The target is an RNA-binding S4 domain-containing protein from Synechococcales.

Target sequence: MAVRFELRPVAELALPAPRPQRDLHTVEASQRLDAVASAGFGLSRNRMATLIREGAVRINWKVVTSPSRELAVGERVQLEGRGELRVEGVSETKRGCWRIHLIRS

Starting minibinder sequence: MTFEEWLSRLPGSDARRIMARIREVRRKLEAGEPFEPVRSFRLPNGDAAMLARIAGHEFLFIPKNDELTIIVLLQ

Structure prediction before any mutation:
Amino acid sequence: MAVRFELRPVAELALPAPRPQRDLHTVEASQRLDAVASAGFGLSRNRMATLIREGAVRINWKVVTSPSRELAVGERVQLEGRGELRVEGVSETKRGCWRIHLIRS
Amino acid sequence: MTFEEWLSRLPGSDARRIMARIREVRRKLEAGEPFEPVRSFRLPNGDAAMLARIAGHEFLFIPKNDELTIIVLLQ
Repeated sequence: MAVRFELRPVAELALPAPRPQRDLHTVEASQRLDAVASAGFGLSRNRMATLIREGAVRINWKVVTSPSRELAVGERVQLEGRGELRVEGVSETKRGCWRIHLIRS
Repeated sequence: MTFEEWLSRLPGSDARRIMARIREVRRKLEAGEPFEPVRSFRLPNGDAAMLARIAGHEFLFIPKNDELTIIVLLQ
């Protein structure tokens, strides 16, 4: 990965205000990207998988095209035009599903 | 002024912390690993960006097209 450096006065940059954050809680059968991101962004799982395969989704700022990629605590999911989900917590339920705490911003 | 000139004017311990953290961020971005602390947002042009504070200085990281632009935010 090539690196470029710039120096800029902070006043020259139009940095946006921090985005509002929402806590979301969902229970999923797996920690798969398609399952978790569809719940977090409010899309059907099929539509989410299509967006993932088209390269519209990043995990930790890197494009991911596999809908089955498993998410871990601390990871950030970005969807073009819809914002970001951060995985804050994951715990197994009594029935073997996964309770997932997301921060949407 | 260049980044190297700016860096050379800092205390050596600060310069080492800055470079160590920049190398870590680059490595984690290349590997797709999470890293903290950063604040993520979108720039007005739509680019994804991260703001981090290192050794008392603020840095903007903009990963795009297999290139990482690192902007030192001057007060």

All structures and binding outcomes here are computed predictions, and none comes from an assay.

If R26→L + L68→R is engineered into the starting binder, the target is predicted to find it a looser partner. Binder R26, in the second helix, hydrogen-bonds to the backbone of target M1 and lies against M1 and V3, whereas leucine keeps only the V3 contact. Binder position 68 retains its backbone pairing. The lost hold on the target's N-terminus may be the cost, though neither swap is isolated. The starting design remains the parent, the best design so far and the base for the next variant.

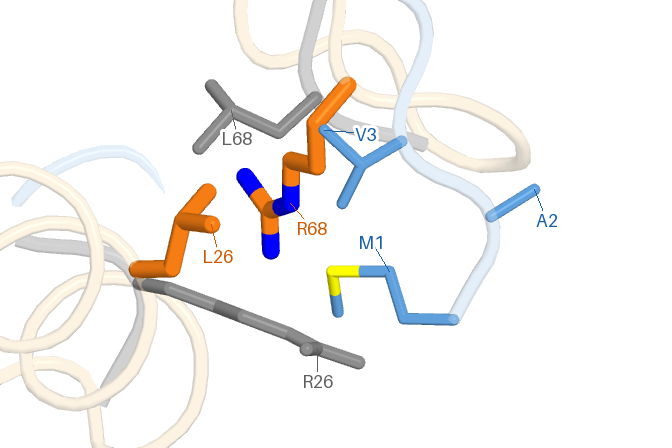
R26→L + L68→R beside target M1, A2 and V3, with old side chains in gray, new ones in orange and target residues in blue. Each close-up shows one of several predicted models, with close polar atoms joined by dashes; the description keeps to bonds found in a majority of the models.

A49→T renders the binder about as potent as before in predicted binding. Neither alanine nor threonine makes lasting contact with the target from this spot in the second strand, and the swap is dropped.

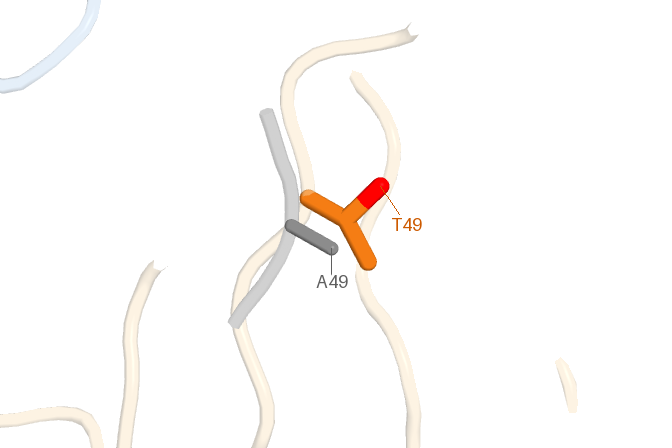
A49→T, with no target residue near enough to draw.

Once A48→P is in place, the binder is expected to bind more tightly. Alanine in the second strand only grazes target W61, and proline grazes R58 as well. Such light contacts explain little, but proline may help by restricting the backbone. This variant becomes the parent.

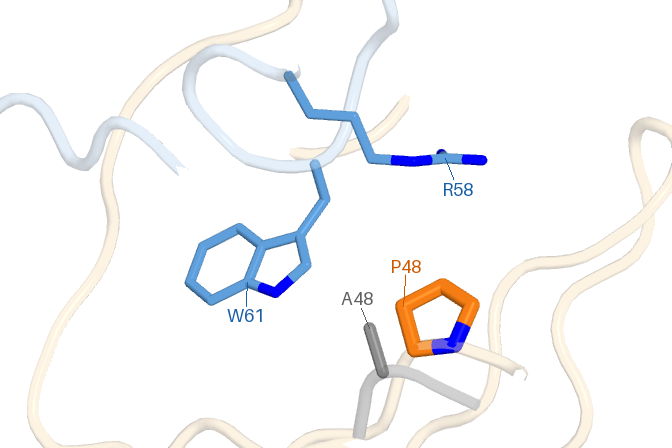
A48→P near target R58 and W61.

A49→S has essentially no effect on predicted binding. Serine brushes target W61, while binder P48 and P63 settle against target R58 and W61 respectively. These additions bring no clear benefit, so the parent stays.

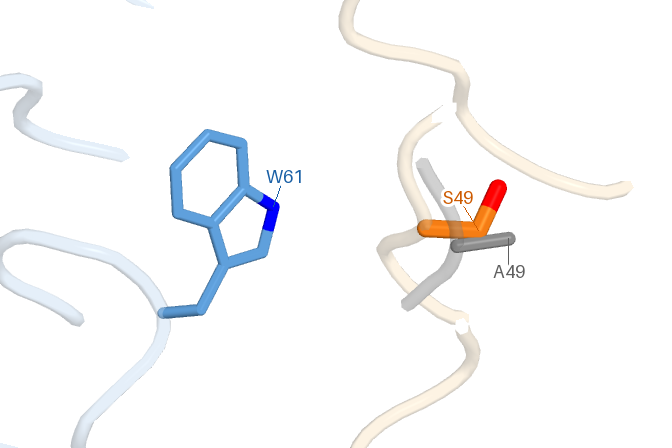
A49→S near target W61.

With P37→V built in, the target is expected to find the binder a tighter partner. The loop proline has no steady contact, but valine rests on target W61, and covering that large aromatic ring plausibly drives the gain. Binder R39 also gains a hydrogen bond to the backbone of target A17, while binder E36 loses its salt bridge to target R76 and binder V38 leaves W61. The swap is kept.

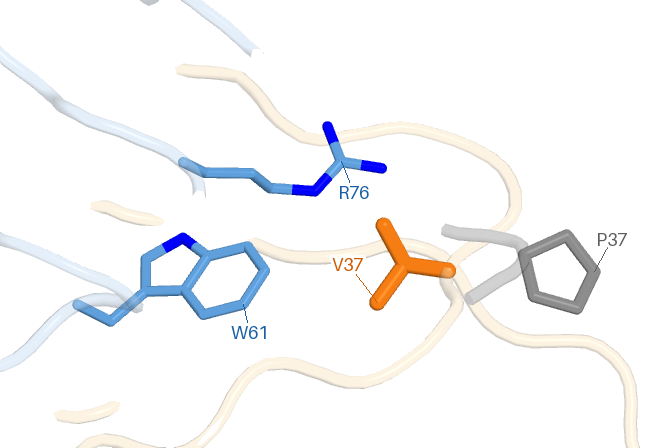
P37→V beside target W61 and R76.

R17→E + A49→S + I54→A renders the binder more potent in modelled binding. Binder positions 17, in the second helix, and 54, in the second strand, make no stable target contact before or after. Serine again skims target W61, and binder P48 closes on target R58. Since A49→S alone is neutral in an earlier parent, the other swaps may act through the fold or overall charge, but the contacts do not settle it. All three carry forward.

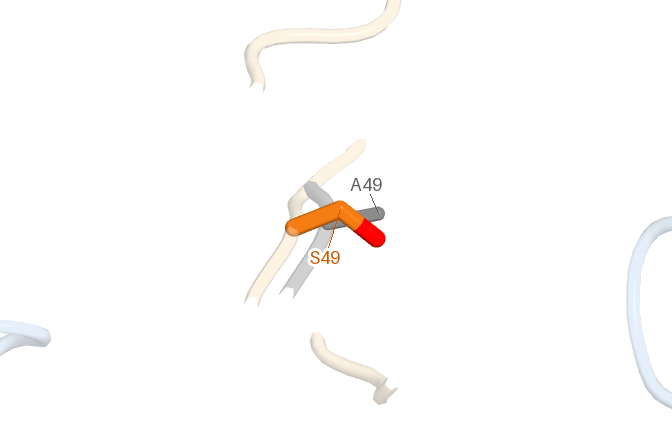
The A49→S swap of this variant, with no target residue near enough to draw.

Once R26→M + F35→I + L68→Y is introduced, the binder is predicted to hold the target more loosely. Isoleucine still touches target W61, and tyrosine preserves the contacts of binder L68. Methionine, like leucine before it, gives up target M1, and binder E30 again loses its hydrogen bond to that residue. The repetition points to position 26 without isolating it. The parent is unchanged.

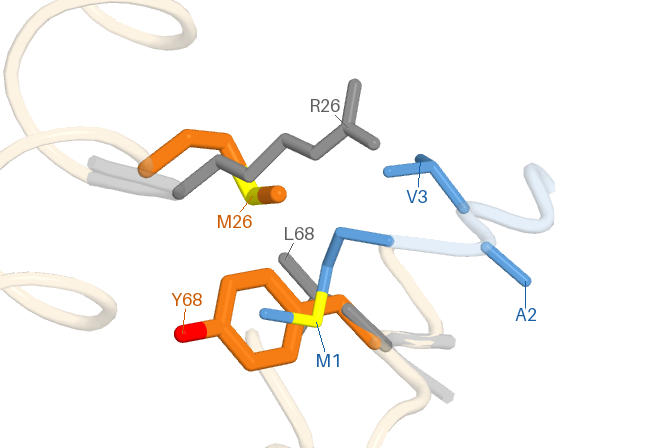
R26→M and L68→Y beside target M1, A2 and V3.

E33→F + P34→T + E67→L greatly weakens predicted binding. In the parent, the binder's loop residue E33 brushes target N60, its P34 nestles against target N60, G74 and E75, and its E67 forms a salt bridge with target R4. Leucine cannot supply that charge, but the variant cannot be placed reliably on the target, so the damage cannot be assigned. It is discarded.

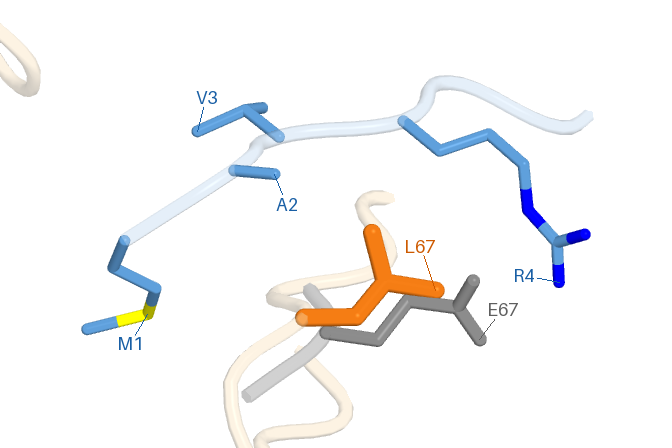
E67→L near target M1, A2, V3 and R4.

If I70→Y is engineered in, the target is predicted to find the binder a far looser partner. Binder I70 sits in the fourth strand, pairing through its backbone with target R4 and E6 while its side chain meets V3 and F5. Tyrosine keeps the pairing and F5 but loses V3, and binder T69 loses its hydrogen bond to target R4. A long ring with a polar tip probably fits this hydrophobic spot poorly. Isoleucine stays.

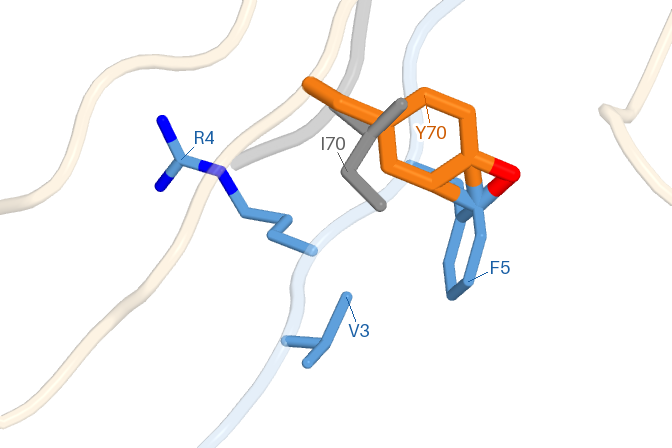
I70→Y beside target V3, R4 and F5.

I22→F + R42→K + N45→E renders the binder much less potent in computed binding. In the parent, I22 in the second helix touches target F5, R42 in the first strand pairs with target E80 close to the like-charged target R58, and the loop residue N45 has no regular partner. Crowding at F5 or a disturbed salt bridge could contribute, but no trustworthy bound arrangement emerges to check against. None of the swaps is kept.

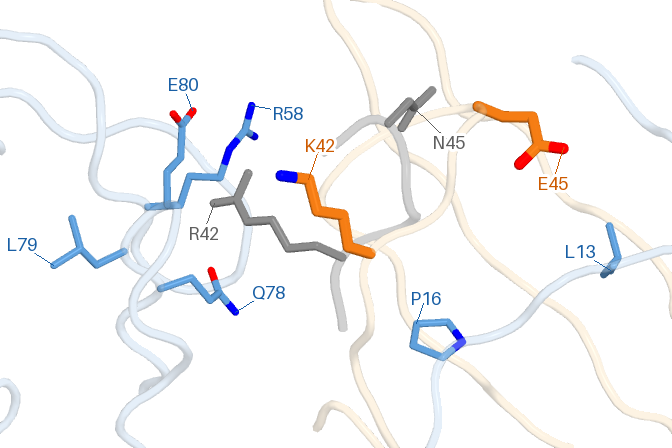
R42→K and N45→E laid onto the parent's pose, near target residues including R58, Q78 and E80.

Once F3→V + I22→E + P48→F is made, the binder is expected to bind far more loosely. All three new side chains reach more of the target: valine in the first helix meets F5, E6 and L7, glutamate meets V3 and F5, and phenylalanine meets R58, W61 and Q78. However, glutamate puts a charge against hydrophobic residues, binder V37 comes off target W61, and binder R26 and R39 lose hydrogen bonds to the target backbone. Any of these could outweigh the added contact, and the parent stands.

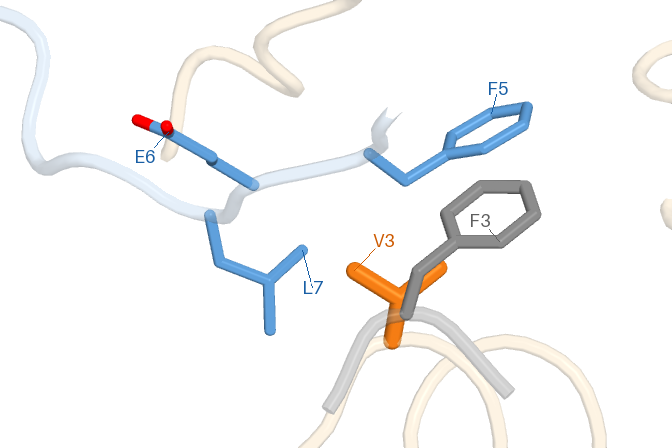
F3→V beside target F5, E6 and L7.

R26→M on its own weakens predicted binding. Methionine stays against target V3 but neither touches nor hydrogen-bonds to target M1, and the bond from binder E30 to M1 goes too. Every replacement tried at position 26 shares these losses, which suggests that the long, polar arginine helps seat the target's N-terminus. Arginine is retained.

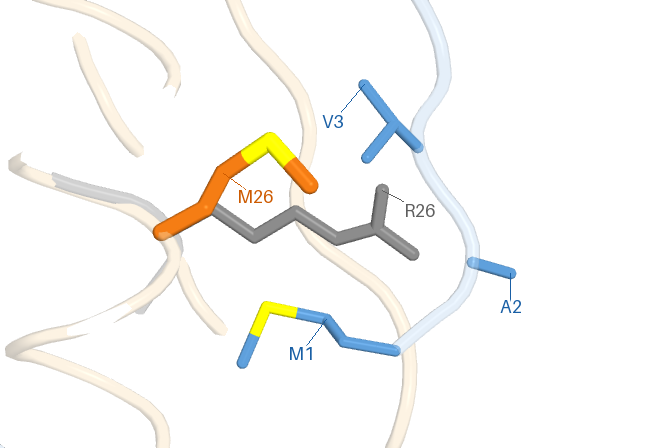
R26→M beside target M1, A2 and V3.

With G32→I built in, the target is expected to find the binder a much looser partner. Binder G32, in the loop after the second helix, makes a backbone hydrogen bond to target N60. The variant yields no dependable model of the complex. Glycine can take backbone angles that a branched residue resists, so the loop may need it to reach N60. The swap is dropped.

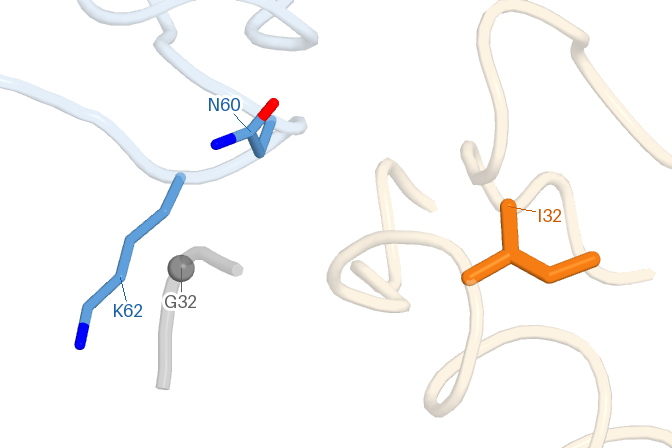
G32→I laid onto the parent's pose, near target N60 and K62.

P34→E renders the binder far less potent in predicted binding. Glutamate keeps contact with target N60 and G74 and adds a salt bridge to target R76, but it loses E75, and binder P48 parts from target R58. The new charge pair apparently cannot replace the shape and rigidity that proline gives this loop. Proline stays.

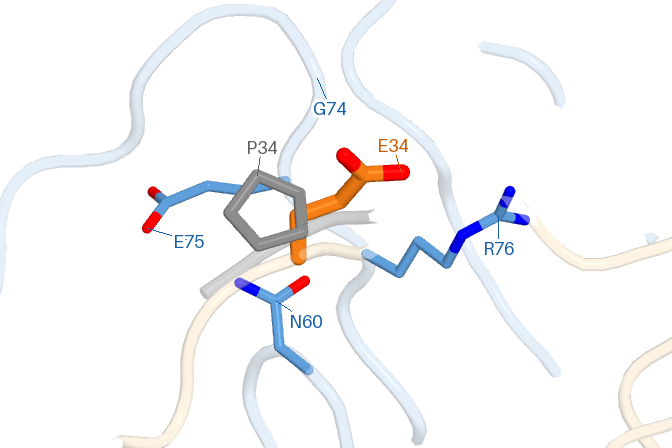
P34→E among target N60, G74, E75 and R76.

Once L60→D is introduced, the binder is modelled as binding much more loosely. Leucine in the third strand only lightly touches target L13 and L15, and aspartate has no persistent contact. Hydrogen bonds from binder R39 to target A17 and from binder S40 to target W61 also vanish. A charge in this hydrophobic setting may disturb the binder's own sheet. The parent is kept.

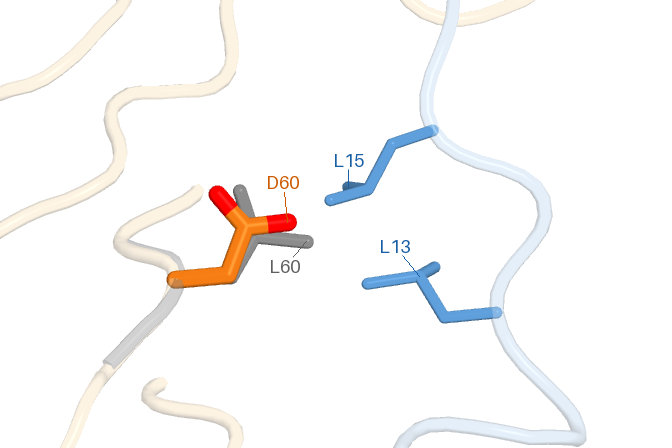
L60→D near target L13 and L15.

F35→I + L68→Q sharply weakens computed binding. Both positions keep their target partners, W61 for the loop residue 35 and M1, A2 and R4 for the strand residue 68. Elsewhere, binder R26, P34 and R39 lose contacts with target M1, N60 and A17 respectively. A smaller side chain at 35 or a polar one at 68 may loosen the packing, but neither is tested alone. Both are dropped.

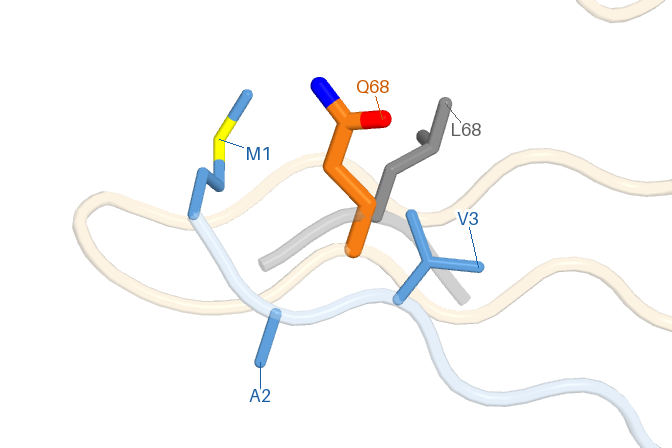
L68→Q beside target M1, A2 and V3.

If V72→W is engineered in, the target is predicted to find the binder a far looser partner. Valine in the fourth strand touches target L7 and pairs with the backbone of target E6 and R8. Tryptophan spreads over target F5, E6 and L7, but the pairing with R8 disappears, as does the bond from binder T69 to target R4. Its bulk seems to pry the strands apart, and it is not kept.

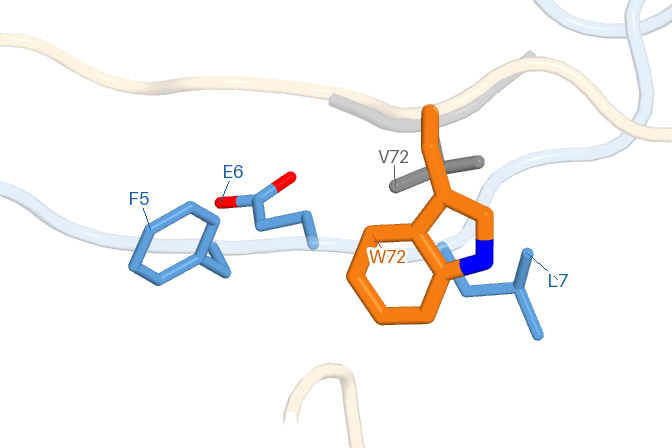
V72→W beside target F5, E6 and L7.

V72→F renders the binder less potent in modelled binding, though the drop is smaller than with tryptophan. Phenylalanine preserves valine's backbone pairing and its contact with target L7, yet binder T69 again loses its bond to target R4. The penalty here appears to grow with side-chain size, and valine remains.

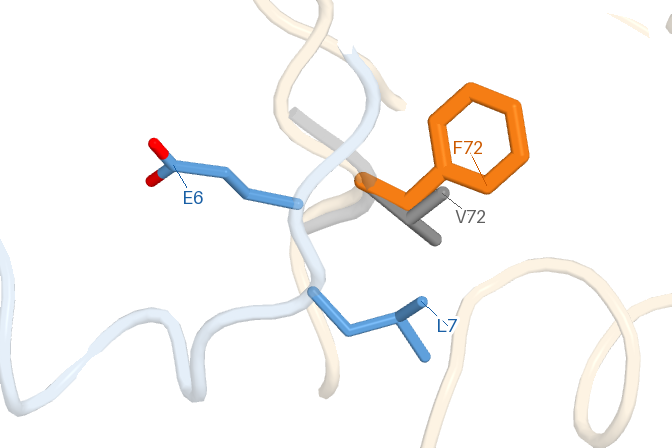
V72→F beside target E6 and L7.

Once S8→A + M50→G is in place, the binder is predicted to bind more tightly. Position 8, in the first helix, stays out of steady contact. In the second strand, glycine gives up most of methionine's contact with target W61, while the backbone of binder S49 gains a hydrogen bond to that residue. Binder S40 trades its hydrogen bond to W61 for one to target Q78, and binder L60 settles onto target L15, although binder T69 and I70 slip off target E6 and V3. Removing bulk may let the sheet seat better, and alanine may steady the helix, but their shares are unknown. Both swaps are kept.

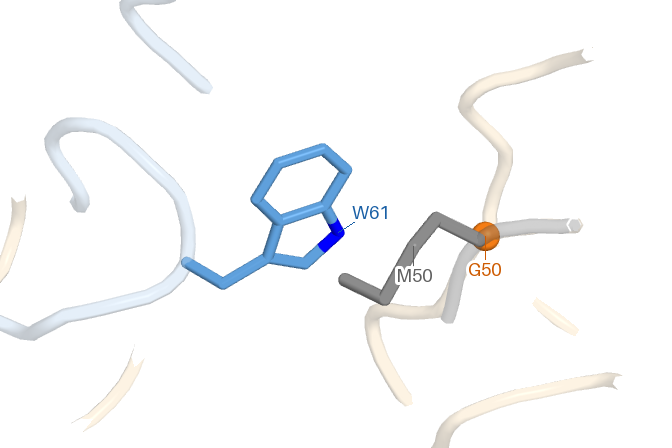
M50→G beside target W61.

This last variant is the best overall, carrying S8→A + R17→E + P37→V + A48→P + A49→S + M50→G + I54→A. It is predicted to bind far better than the starting design, and its interface is modelled with confidence.

Final sequence: MTFEEWLARLPGSDAREIMARIREVRRKLEAGEPFEVVRSFRLPNGDPSGLARAAGHEFLFIPKNDELTIIVLLQ

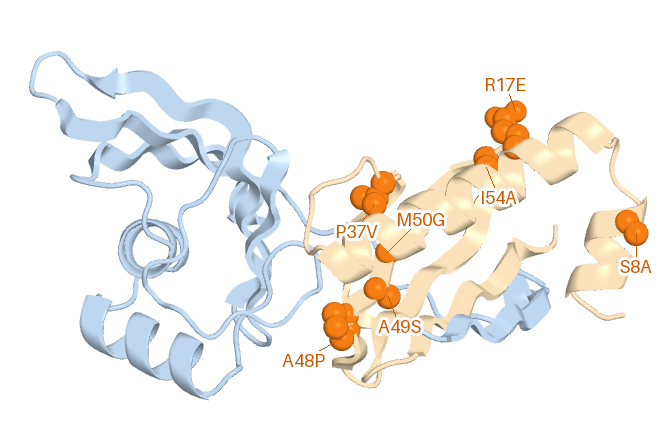
The final complex, with the target in pale blue, the binder in pale orange and side chains that differ from the start as orange spheres.

The predictions favor a binder that pairs a strand with the target's N-terminal stretch, from A2 to V10, using the backbone of binder D66, L68, I70, V72 and L74. Aliphatic side chains suit this strand, particularly isoleucine at 70 and valine at 72, where aromatic replacements fare worse. Binder F3, W6 and I22 give target F5 and L7 hydrophobic cover, and arginine at binder position 26 works with E30 to hold target M1.

Around target W61, the predictions favor hydrophobic neighbors such as binder F35 and V37, with compact residues at binder positions 48 to 50. Of the retained swaps, only P37→V and A48→P show a benefit alone. The binder loop facing target N60 does best with glycine at 32 and proline at 34, and binder position 60 prefers leucine to a charge. The changes to avoid are extra bulk on the paired strand, charges in hydrophobic surroundings and loss of the loop-shaping residues, even when a swap offers more contact or a new salt bridge.